# Tuning a minibinder against a ProQ/FinO family protein

The binder covered a mostly helical surface of a ProQ/FinO family protein from Morganellaceae, where a hydrophobic patch was bordered by lysines, arginines and glutamines. The 84-residue minibinder met it mainly through helices 3 and 4. Every structure and binding effect described here was predicted by computation rather than measured.

Target sequence: MAKHWTIFNEPEAKPLMIGIKEVMIAEVKDKGLDIPESHIKQGLRSYISRKTYLKALTLGGNRFDMNGRPKGEITPQQQALAKQMLVEWAKKIAM

Starting binder: SNKKEIKELKKILDEIDFDKISQKEIKKIYSRILKVLKKSGSDKAIDVLIKFMMRLLESINQQEFLEEHVDHFKEVLIKILEKQ

The predicted pose of the binder on its target:
């Protein structure tokens, strides 16, 4: 999936639109791309599980589709939760 | 054992489609995670909680559950940090 959507290869993670999995699956079907749905699921779970992704959520602002277009926003509640999660993650690593 | 439950919960979080399961099912999963954390605040139990919360942050159909519980989620994380 990173070969087709270059956003996933960028060194800094971007917050993704809610529902991006279904939009990506639809594009694969529409364009006849050779990307299994299981690879989309695994790739997205890998991307959003990165510390850099959690860090991006803490900054707030826009969410983006797989083409880098703004699609939605990080809510203040989501941002606040992400900040608290990042503190716990940092404590676990710093042991 | 708590270790078996942690392993089972990690498997569930990898396999379940948070966009398709019911609120009743997501509440049951959360309750099981809290029980594991109460028995042990281990790094492995905390990883399960963080993974669950990451899945909620990115879900289509669970944002209402997240909004209803966000203050409780933050309180749980704060308590974990205070036990350092």

Each mutant was built on the working design, meaning the best one so far, and compared with it. Residues belong to the binder unless marked as the target's.

## 1. L57Y and E58W

In helix 3, L57 lay against target Q78 and M85 and made a backbone hydrogen bond to target R63. E58 touched target I48, hydrogen-bonded to target Y53 and formed a salt bridge with target R63.

Predicted affinity was far lower, and no reliable binding pose emerged. Two aromatic rings probably crowded the site, and tryptophan could not supply glutamate's charge.

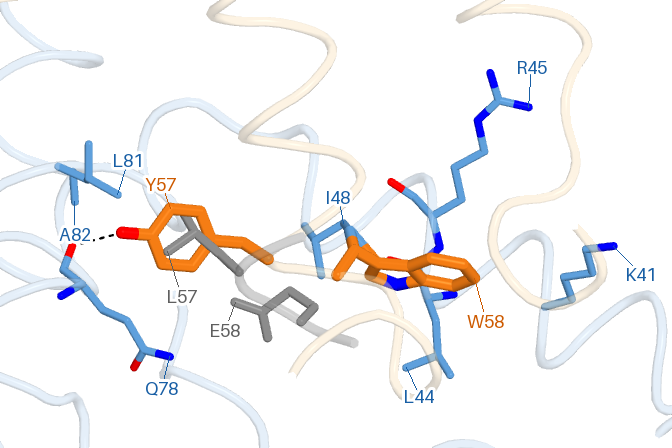
L57Y and E58W near target R45, I48 and Q78, with old side chains gray, new ones orange and target residues blue. These views use one predicted model apiece and draw its polar contacts as dashes; the text follows the consensus of the predictions, so the two can differ.

## 2. D17Y, D43M, L57W and L81K

D17 paired with target K21, D43 touched target K92, and L57 met target Q78 and M85. In helix 4, L81 rested on target V87, E88 and K91.

This mutant had far lower predicted affinity and could not be placed confidently. Lost acids, bulk at 57 or a lysine near target K91 could each have contributed.

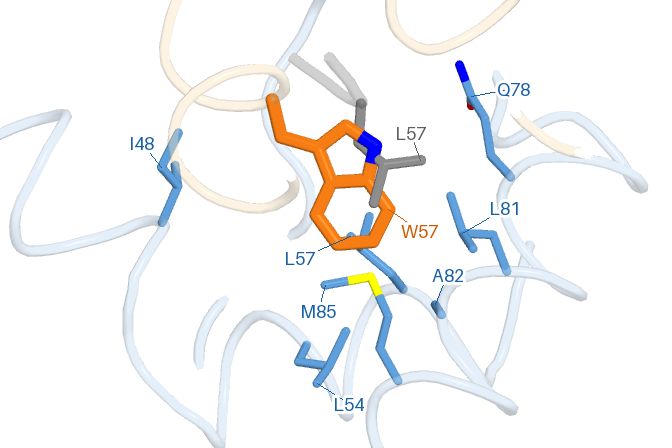
L57W among target L57, Q78, L81 and M85.

## 3. M53F and I78V

M53 in helix 3 contacted target M85, while I78 in helix 4 contacted target Q84.

Predicted affinity came out far lower. F53 reached target L81 as well as M85, but V78 only grazed target Q84, and binder L81 lost its backbone hydrogen bond to target K91. These modest changes did not readily explain so large a drop.

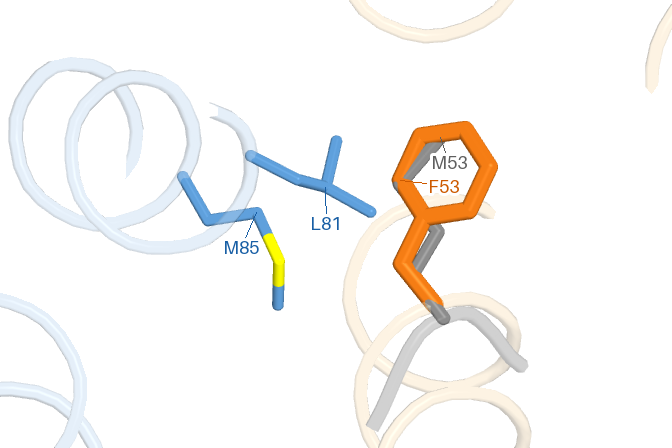
M53F beside target L81 and M85.

## 4. D47Y, S59R, I60V and I78Q

D47 in helix 3 formed a salt bridge with target K92. In the following loop, S59 brushed target I18 and I60 covered target I18 and G19. I78 lay against target Q84.

The result was lower predicted affinity. Y47 traded the salt bridge for contact with target I93, V60 lost target G19, and R59 and Q78 made only glancing contacts. Thinner packing at the edges may have outweighed gains elsewhere.

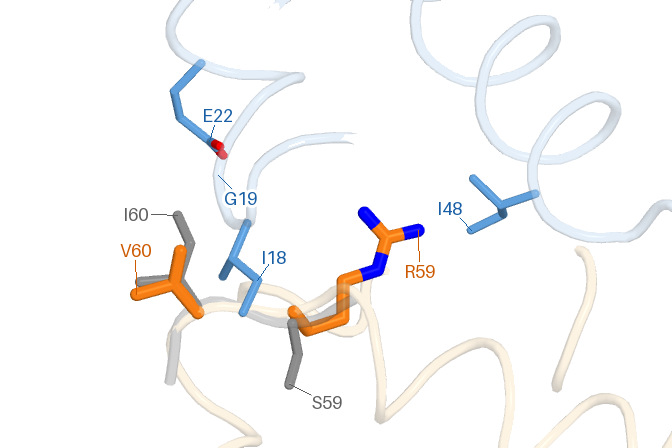
I60V and S59R near target I18, G19 and I48.

## 5. M54F and L77F

M54 in helix 3 nestled against target Y53, L54 and M85, and L77 in helix 4 met target Q84 and M85.

With both substitutions, predicted affinity was far lower, and the binder's placement was uncertain. Rigid rings may have fitted around target M85 less well than the aliphatic side chains had.

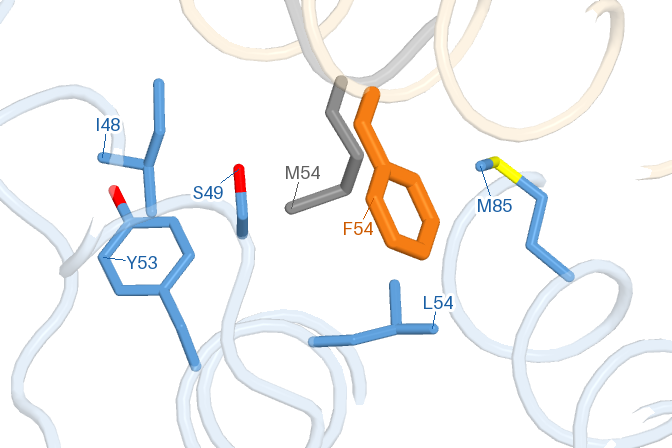
M54F among target Y53, L54 and M85.

## 6. M54I and E58W

M54 and E58, one helical turn apart, both touched target Y53, with E58 also pairing with target R63.

Predicted affinity was far lower, with no dependable pose. E58W had now appeared in two such mutants, which cast suspicion on it, although beta-branched isoleucine might also have fitted poorly.

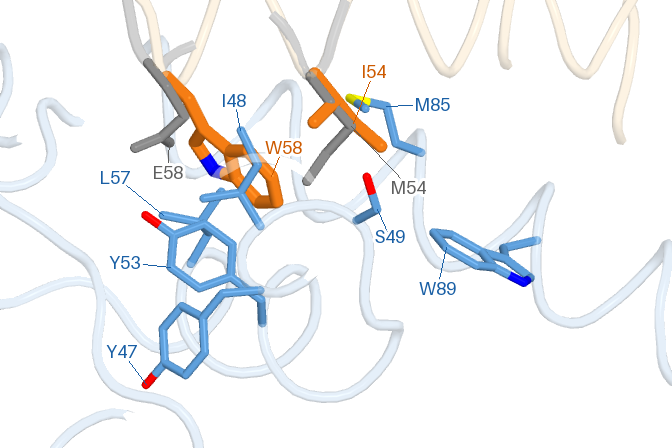
E58W and M54I, overlaid on the earlier pose, near target I48, Y53 and M85.

## 7. I16R, D17E, D19E and E58Q

In the loop after helix 1, I16 grazed target R45, D17 paired with target K21, and D19 brushed that same lysine. E58 linked target Y53 and R63.

The mutant's predicted affinity was far lower, and no convincing complex formed. Glutamine kept roughly glutamate's size without its charge, so losing the salt bridge was a plausible cause, though inseparable from the loop changes.

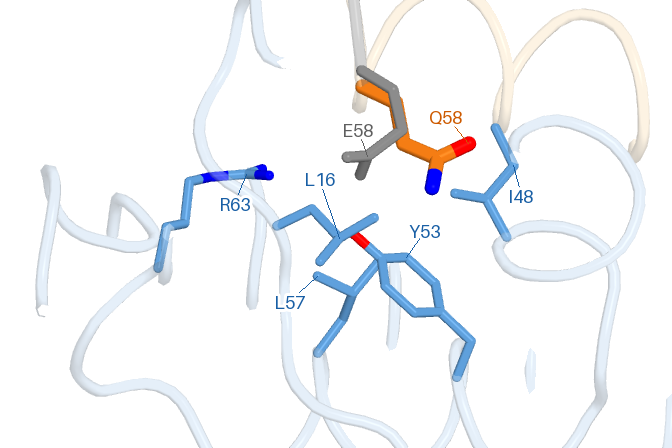
E58Q, overlaid on the earlier pose, near target I48, Y53 and R63.

## 8. V36L, L49F, L57I and Q63K

V36 in helix 2 and L49 in helix 3 had no consistent target contact. L57 met target Q78 and M85, while Q63 in helix 4 touched target I18 and hydrogen-bonded to target Q78.

Far lower predicted affinity followed, with no trustworthy pose. The substitutions might have disturbed the interface directly or altered the binder's own helix packing.

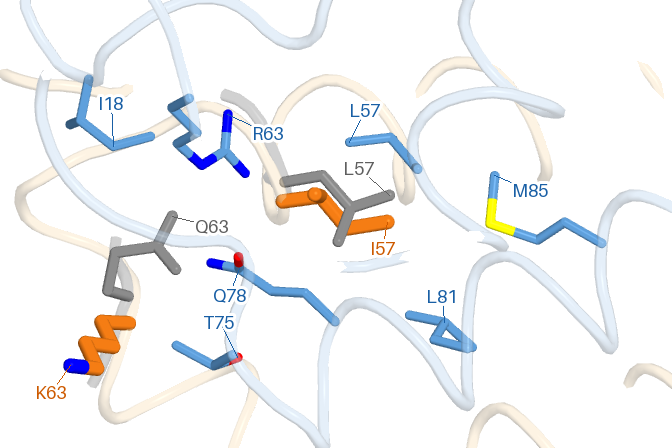
L57I and Q63K near target I18, Q78 and M85.

## 9. D47M, K51Q, K74R and I80V

In helix 3, D47 paired with target K92 and K51 had no stable partner. In helix 4, K74 lay on target A80 and L81, and I80 on target E88.

Predicted affinity was higher, and this became the working design. M47 packed against target W89 and K92, while Q51 hydrogen-bonded to the side chain and backbone of target S49. The pose shifted, bringing Q23 and Y30 onto the target and breaking the D14 and D17 links; R74 and V80 made no lasting contact. Covering the tryptophan and pairing with the serine plausibly helped, but neither was isolated.

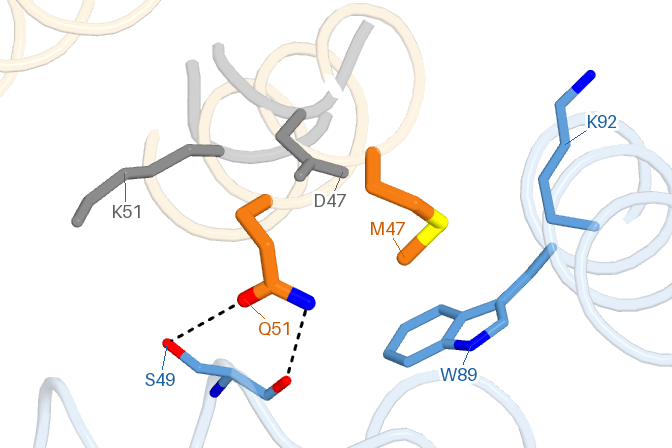
D47M and K51Q beside target S49, W89 and K92.

## 10. S31D and K44E

Neither S31 in helix 2 nor K44 in helix 3 touched the target consistently.

The pair gave higher predicted affinity and was carried forward. Neither new acid made steady contact, but the pose moved again. D14 regained its backbone hydrogen bond to target R45, D17 and D19 engaged target K21, and Q23 and Y30 withdrew. A more negative binder may have suited this basic surface.

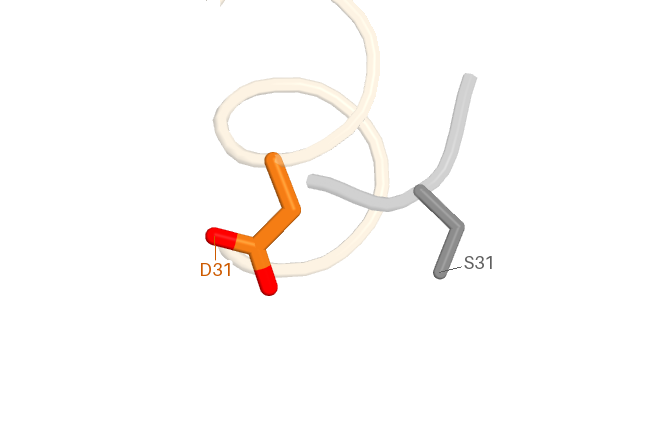
S31D, with the old binder overlaid on the new pose and no target residue close enough to draw.

## 11. I26L, M47D, R55F and R74K

I26 in helix 2 had no regular target contact. M47 covered target W89, and R55 sat against the like-charged target R45. In this working design, R74 touched and hydrogen-bonded to target Q84.

Predicted affinity ended up far lower. L26 stayed off the target, F55 packed against target R45 and I48, D47 returned to target K92, and K74 to target A80 and L81. Any relief of charge repulsion was apparently outweighed, perhaps by the contacts surrendered at 47 and 74.

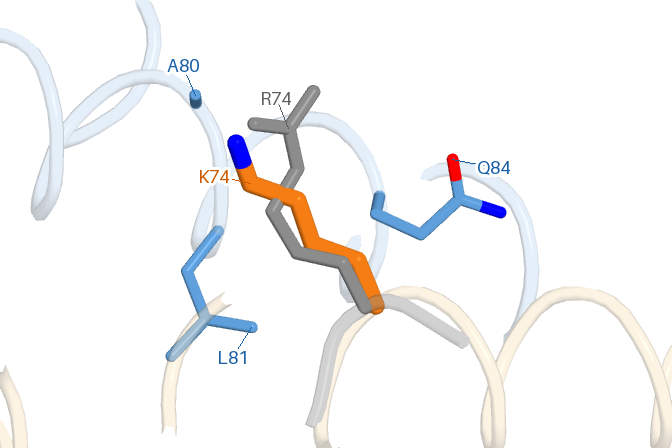
R74K beside target A80, L81 and Q84.

## 12. L57M and V80A

L57 contacted target Q78 and M85, whereas V80 scarcely reached target E88.

Predicted affinity was essentially unchanged, so the working design stayed. M57 kept both packing partners, and A80 remained marginal. Flexible methionine seemed able to stand in for leucine, whereas the earlier mutants had placed rings or a beta branch there.

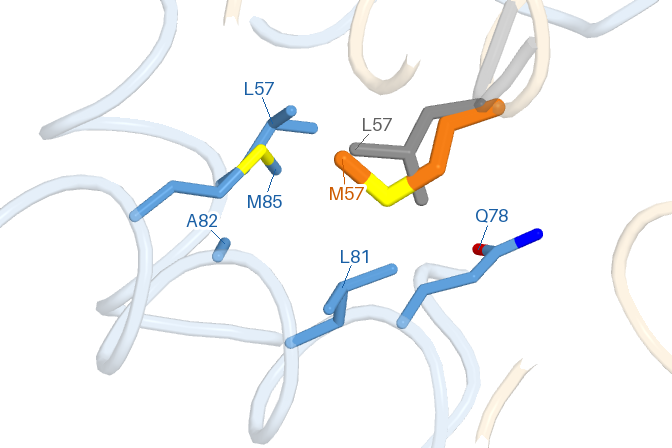
L57M among target Q78, L81 and M85.

## 13. M47D and R74K

These two reversions repeated part of mutant 11. M47 had rested on target W89, and R74 had hydrogen-bonded to target Q84.

On their own they gave far lower predicted affinity. D47 paired with target K92 and K74 lay on target A80 and L81, while I50 lost target E88 and Q51 lost its bond to the backbone of target S49. M47, R74 or both therefore mattered, and the restored salt bridge did not compensate.

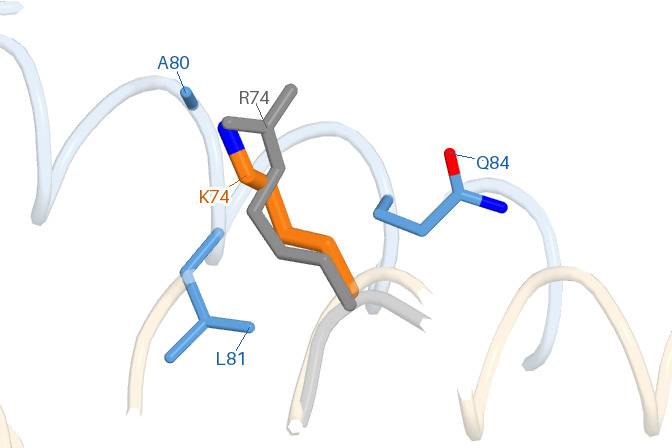
R74K with target A80, L81 and Q84.

## 14. G41P and L81P

G41, in the loop before helix 3, had no steady target partner. L81, near the end of helix 4, touched target E88 and K91 and made a backbone hydrogen bond to the former.

Predicted affinity was higher, and both prolines joined the working design. P41 stayed off the target, and P81 kept only packing against target E88, so these contacts did not explain the gain. Proline might have stiffened the loop or reshaped the helix end.

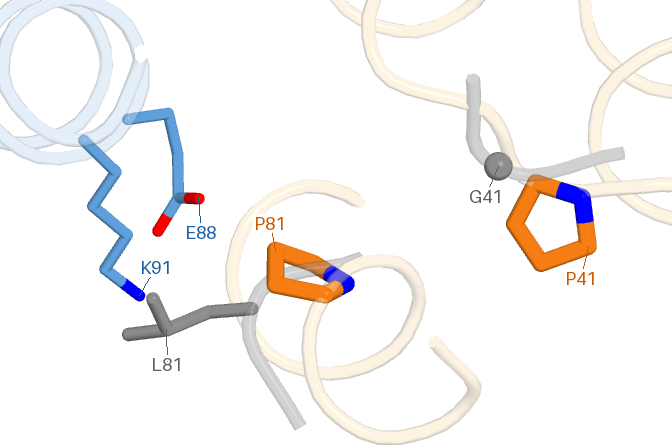
L81P and G41P, with target E88 and K91.

## 15. M54A and E58R

M54 now sat among target S49, L54, M85 and W89, and E58 still engaged target I48, Y53 and R63.

Predicted affinity was far lower, and the binder found no well-defined position. Alanine probably left a hydrophobic gap, while arginine would have put positive charge beside target R63.

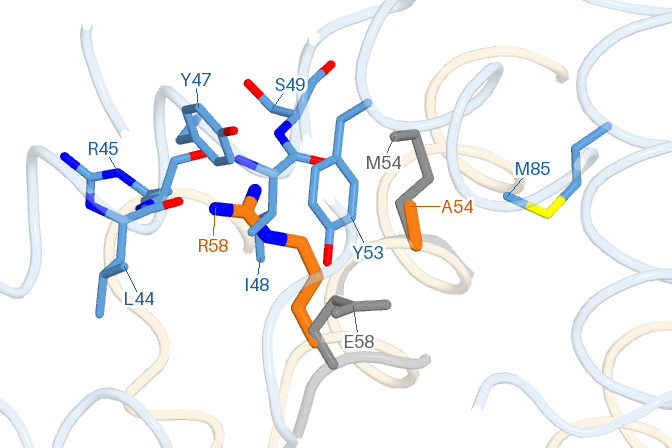
E58R and M54A, overlaid on the earlier pose, near target R45, Y53 and M85.

## 16. I50Y, M54F, Q63K and L77F

I50 and M54 both contacted target M85 and W89, among other residues. Q63 engaged target I18 and Q78, and L77 met target Q84 and M85.

The combination had far lower predicted affinity. All three rings found contacts, with Y50 hydrogen-bonding to the backbone of target E88 and W89. However, K63 merely brushed target T75, D17 lost a salt bridge to target K41, and D19 lost packing against target K21. The extra bulk may have displaced the binder enough to weaken its polar edges.

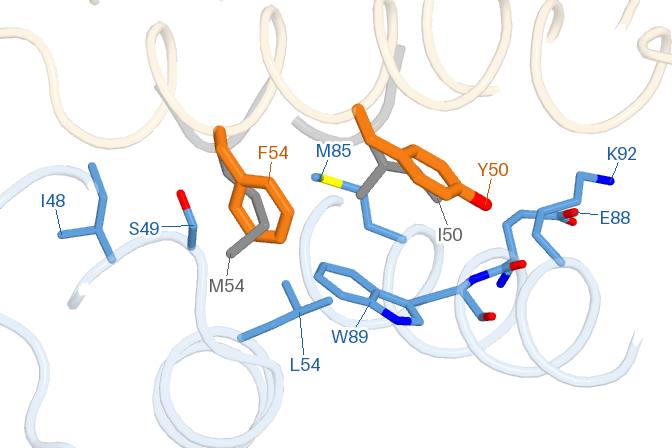
M54F and I50Y near target L54, M85, E88 and W89.

## The final design and what the target favored

Mutant 14 was the best overall, with far higher predicted affinity than the start and a confidently modelled interface. It carried S31D, G41P, K44E, D47M, K51Q, K74R, I80V and L81P.

Final binder: SNKKEIKELKKILDEIDFDKISQKEIKKIYDRILKVLKKSPSDEAIMVLIQFMMRLLESINQQEFLEEHVDHFREVLIKVPEKQ

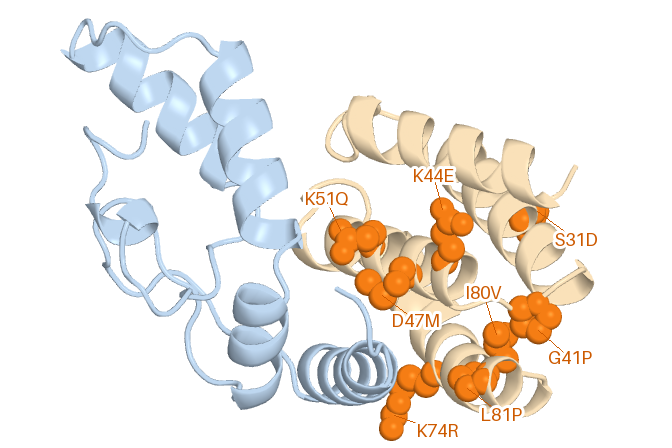
The final complex, with the target pale blue, the binder pale orange and side chains that differ from the start as orange spheres.

The predictions favored an aliphatic center around target M85 and W89, built from M47, I50, M53, M54, L77 and leucine or methionine at 57. Alongside it, V70 and F73 covered target L81.

Around that center, they favored matched polar partners: E58 for target Y53 and R63, Q51 for target S49, Q63 for target Q78, and R74 for target Q84. The support for M47 and R74 applied to them as a pair. Acids at 14, 17, 19 and 43 met the target's basic rim, and the added acids at 31 and 44 and prolines at 41 and 81 also helped as pairs.

The predictions argued against new aromatic rings at 50, 53, 54, 57 or 77, against replacing E58, and against lysine at 63. Each of those came with other substitutions, so they were warnings from combinations rather than verdicts on single residues.